Mutations in a minibinder designed against a clostridial peroxiredoxin

The most distinctive residue of the site was a phenylalanine in a loop between two strands of the target, a thioredoxin-dependent peroxiredoxin from Clostridia. The binder was a helical protein of 80 residues. All structures and binding outcomes below came from computation, and none was measured.

Target sequence: MIETGKKLPDFELLDDAGNTVTSEDLRGHKSILYFYPKDNTPGCTNEAVSFENAREELEKEGYQIIGVSKDSVDSHKRFKEKYLLNFTLLSDPELQLIKAMGVWVEKKMFGKKYFGVARTTFLIDENLKIDKVYPNVKPAGHGEEILKGIRSQQ

Starting binder: DLEERLERIYESNLSYDEKHRLFKEALRRAPPGERRREADAKFDEHYREYLREAAKARTPKEAAEVFQQFAFNLGMYFLP

In the starting model, binder residues L6, E7, Y10, F23 and A71 surrounded that phenylalanine, target F110, while binder E7 and Q68 hydrogen-bonded to its backbone. The binder's fourth helix lay against target M109, K112, Y114 and P42, and its terminal P80 reached target P37 and R119. Each variant was built on the baseline, the best design so far, and compared with it.

(1) The mutations E7R and L79N made the predicted hold on the target much looser, and no reliable pose emerged. In the baseline, E7 had lain against target F110 and hydrogen-bonded to its backbone, and L79 had rested on target M109. Arginine reversed the charge at one position and asparagine put a polar amide at the other, so either could have been responsible. Neither was kept.

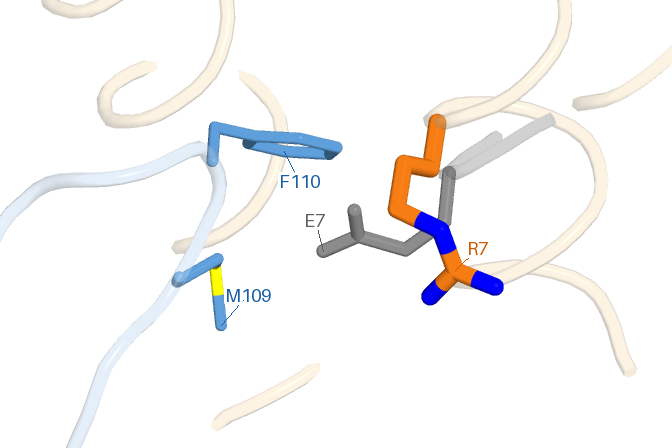
E7R near target M109 and F110, with the variant laid onto the baseline pose, the old side chain in gray, the new one in orange and target residues in blue. The close-ups each come from a single predicted structure, whose polar contacts are dashed; the description keeps to bonds found in a majority of the models.

(2) F72H severely undermined the predicted interaction and was discarded. F72, in the fourth helix, had spanned target M109, K112 and Y114. The variant could not be placed with confidence, but the smaller, more polar histidine probably suited this patch of methionine, lysine chain and aromatic ring less well.

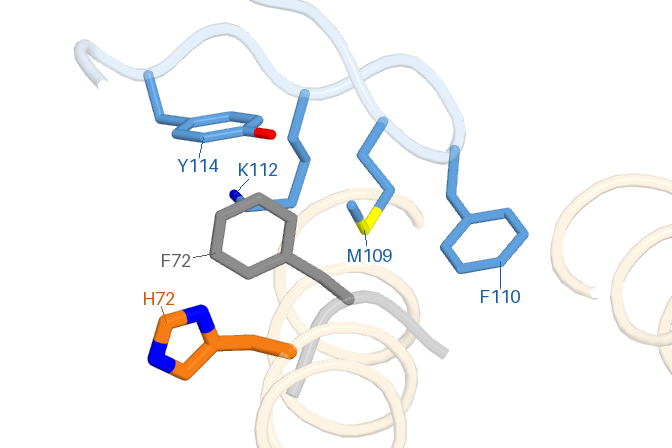
F72H laid onto the baseline pose, with target M109, F110, K112 and Y114.

(3) F23L was strongly unfavorable for predicted binding and gave no dependable pose. F23, in the second helix, had formed part of the pocket around target F110. Leucine was still hydrophobic but smaller and not aromatic, and may have left a gap in that pocket or in the binder's own core. F23 was retained.

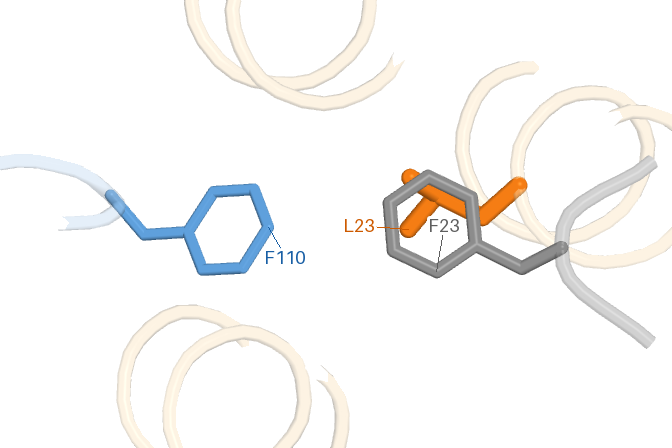
F23L and target F110.

(4) With F23I and E34N in place, predicted binding fell steeply, and the pose was uncertain. The branched isoleucine removed the ring that had met target F110, while E34, in a binder loop, had only grazed target K82. The result with F23L made position 23 the likelier cause, although E34N was not tested alone. Both were dropped.

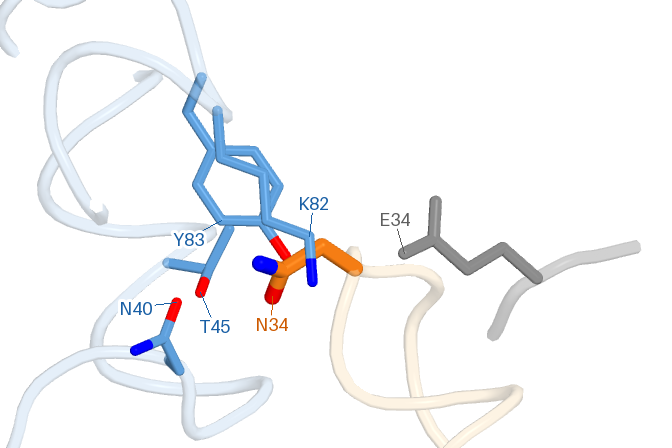
E34N laid onto the baseline pose, with target N40, T45, K82 and Y83.

(5) E11A and Q68R greatly loosened the modelled hold and left no trustworthy pose. E11, in the first helix, had made no consistent target contact, whereas Q68, in the fourth, had hydrogen-bonded to the backbone of target F110 and lain against target K112. A long, positive arginine beside that lysine was a plausible cause, though the pair was not separated. The baseline stood.

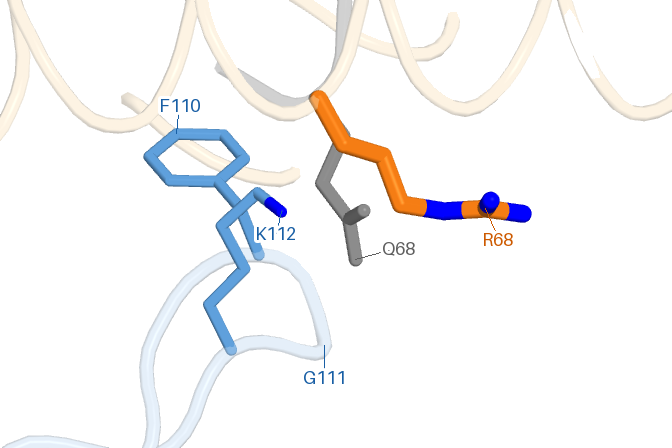
Q68R with target F110, G111 and K112.

(6) P80Q strongly reinforced the predicted interaction. The terminal proline had touched target P37 and made a backbone hydrogen bond to target R119. Glutamine kept both, added packing and a backbone hydrogen bond to target T41, and bonded backbone to backbone with target G43 and C44. Binder Y77 also settled onto target T41 and P42, while binder F23 lost contact with target F110. Removing the proline ring freed a backbone NH and probably let the terminus fit the start of the target helix. This variant became the baseline.

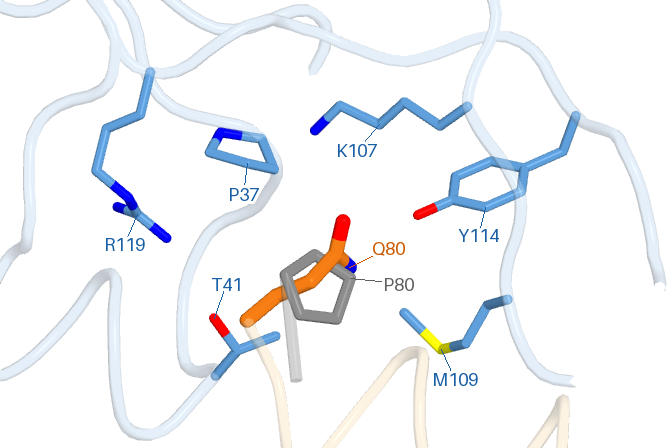
P80Q with target P37, T41, K107, M109, Y114 and R119.

(7) P31F together with E49K was favorable for predicted binding. P31, in a binder loop, had made no lasting contact, but the larger phenylalanine reached target P42, whose ring offered a good surface for an aromatic side chain. Position 49, in the third helix, stayed off the target before and after. The new contact pointed to P31F, although an effect of the charge reversal could not be excluded. Both mutations entered the baseline.

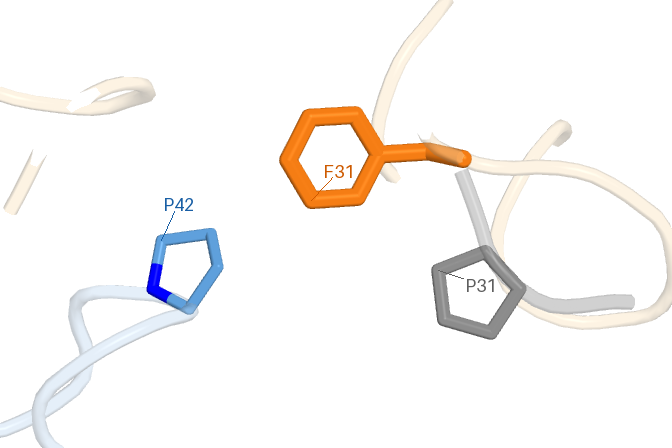
P31F and target P42, with the previous binder laid onto the new pose.

(8) With N73D in place, predicted binding stayed about level. Although it sat in the fourth helix, neither residue engaged the target steadily, which may explain why the added charge was tolerated. Binder Q68 lost its contact with target K112 at no evident cost. The mutation was not adopted.

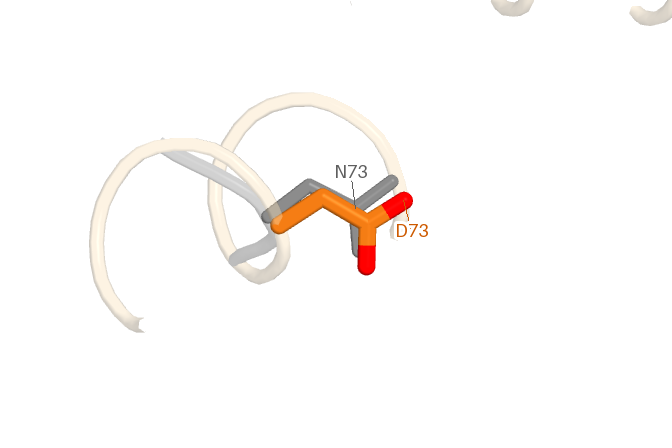
N73D, with no target residue close enough to be drawn.

(9) L79D made the computed hold much looser and was rejected. Leucine, at the end of the fourth helix, had packed against target M109, which the short, charged aspartate scarcely reached. The loss of nonpolar contact was the likely cause, consistent with the earlier decline in the variant containing L79N.

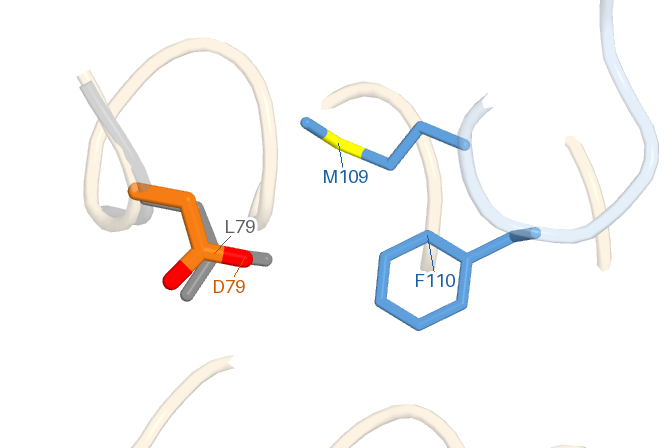
L79D with target M109 and F110.

(10) Y10N and Y77T undermined the predicted interaction. Y10, in the first helix, had rested on target F110, and Y77 on target T41 and P42; the smaller replacements only brushed these partners. Binder E7 lost its hydrogen bond to target F110, and binder Q68 and Q80 lost their packing on target K112 and P37, respectively. A new hydrogen bond from binder Q69 to target K112 and contact between binder M76 and target M109 evidently did not compensate. The cost could not be divided between the tyrosines, and both were retained.

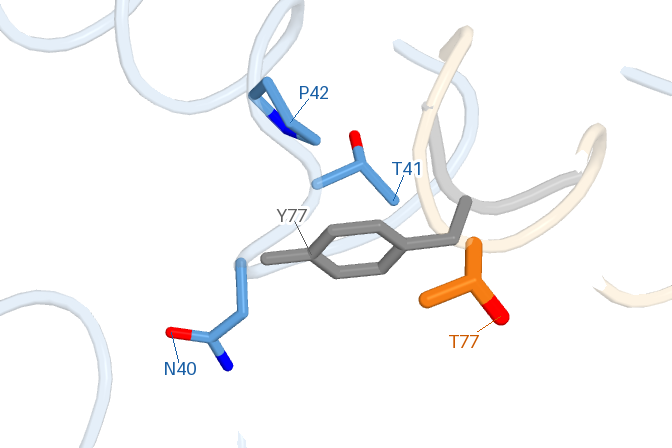
Y77T with target N40, T41 and P42.

(11) Y47K was roughly neutral for predicted binding. This third-helix position had no regular target contact with either side chain, so exchanging a ring for a charge apparently mattered little. Binder F72 no longer touched target M109, but the baseline was neither improved nor replaced.

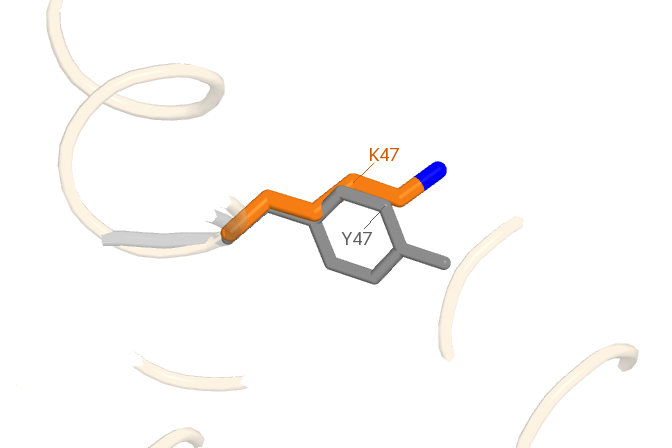
Y47K, with no target residue near enough to be shown.

(12) With H20A in place, expected binding was essentially unchanged. Neither histidine nor alanine at this second-helix position held a contact with the target, and the ring appeared dispensable. The baseline kept H20.

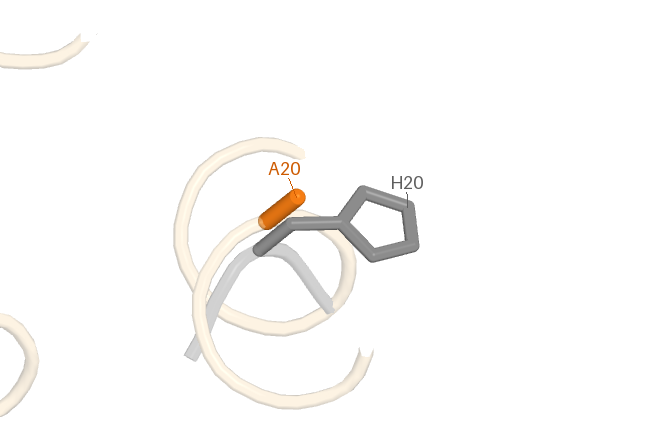
H20A, with no target residue within drawing range.

(13) A71S left the predicted hold neither tighter nor looser to any clear degree. Serine, like alanine, lay against target F110 from the fourth helix, suggesting that a small side chain fitted there even with a hydroxyl group. It was not carried forward.

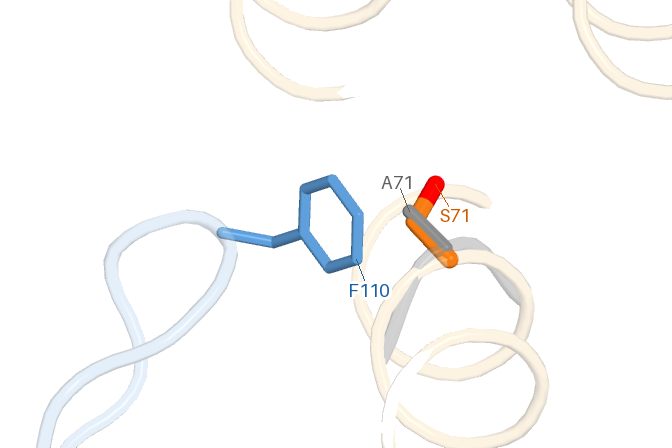
A71S and target F110.

(14) A71P and F72M severely undermined the modelled interaction. Proline still touched target F110, and methionine kept the contacts with target M109, K112 and Y114 while adding one with F110, so the contacts did not explain the decline. Proline may have strained the helix, or the flexible methionine may have been a poor substitute for a flat ring. Both were discarded.

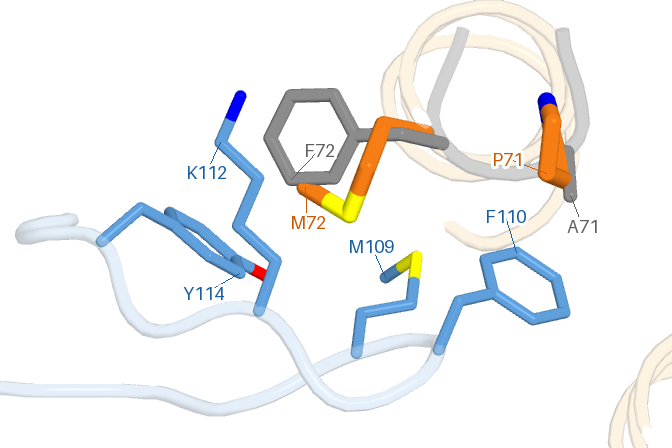
A71P and F72M with target M109, F110, K112 and Y114.

(15) E38Q was about neutral for computed binding and was not adopted. The third-helix glutamate had only skimmed target K82, and glutamine skimmed target K82 and Y83, so the charge probably contributed little. Binder Q68 again lost contact with target K112 without apparent penalty.

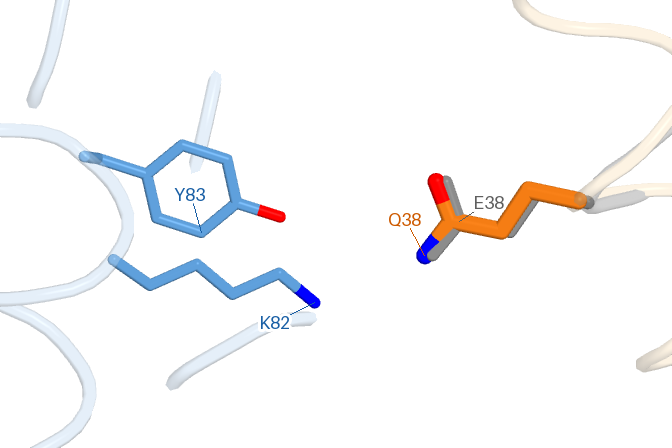
E38Q with target K82 and Y83.

(16) With Q68L and Q80N in place, predicted binding fell. Leucine could not form the hydrogen bond to the backbone of target F110, hardly touched that residue and lost target K112. The shorter asparagine at the terminus kept the contacts with target P37, T41 and G43 but lost the backbone bond to target C44. Either missing hydrogen bond could have contributed, and both glutamines were retained.

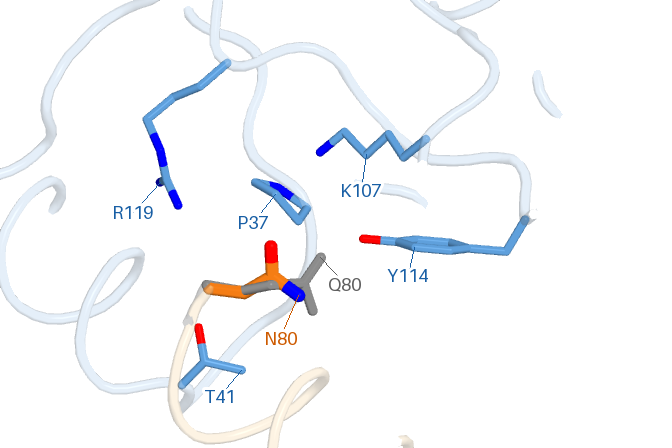
Q80N with target P37, T41, K107, Y114 and R119.

(17) Q68H loosened the predicted hold and was rejected. Histidine preserved both the hydrogen bond to the backbone of target F110 and the packing on target K112. However, binder E7 lost its own bond to that backbone, while binder M76 gained contact with target M109. The stiffer ring may have shifted the target loop enough to disturb the bond from E7.

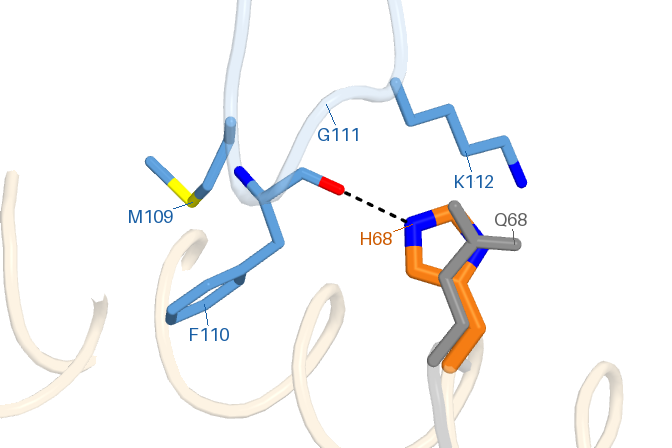
Q68H with target M109, F110, G111 and K112.

The best design was variant 7, which carried P31F, E49K and P80Q. It was predicted to bind far better than the starting design, and its interface was modelled with confidence.

Final binder: DLEERLERIYESNLSYDEKHRLFKEALRRAFPGERRREADAKFDEHYRKYLREAAKARTPKEAAEVFQQFAFNLGMYFLQ

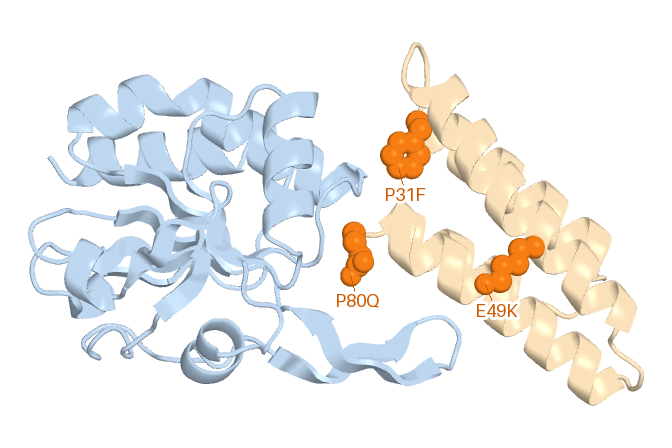
The final complex, with the target in pale blue, the binder in pale orange and the side chains that differ from the start as orange spheres.

The predictions favored a binder that gripped two parts of the target. Around target F110, they favored nonpolar packing from binder L6 and Y10, a small residue at 71, and hydrogen bonds to the target backbone from E7 and Q68. Beside that loop, they favored an aromatic F72 across target M109, K112 and Y114 and a hydrophobic L79 on target M109, with M76 resting on target Y114. Phenylalanine was also preferred at 23 in the starting design, although its direct contact later disappeared. At the second patch, the predictions favored glutamine over proline at 80, with its backbone bonded to target T41, G43 and C44, and the rings of F31 and Y77 against target P42.

The changes to avoid, on these predictions, were histidine at 68 or 72, aspartate at 79 and leucine at 23. Reversing the charge at 7, shrinking the contacting tyrosines and placing proline at 71 were also suspect, though each was tested only alongside another mutation. The substitutions tried at 20, 38, 47 and 73, which had little or no target contact, made no appreciable difference to predicted binding.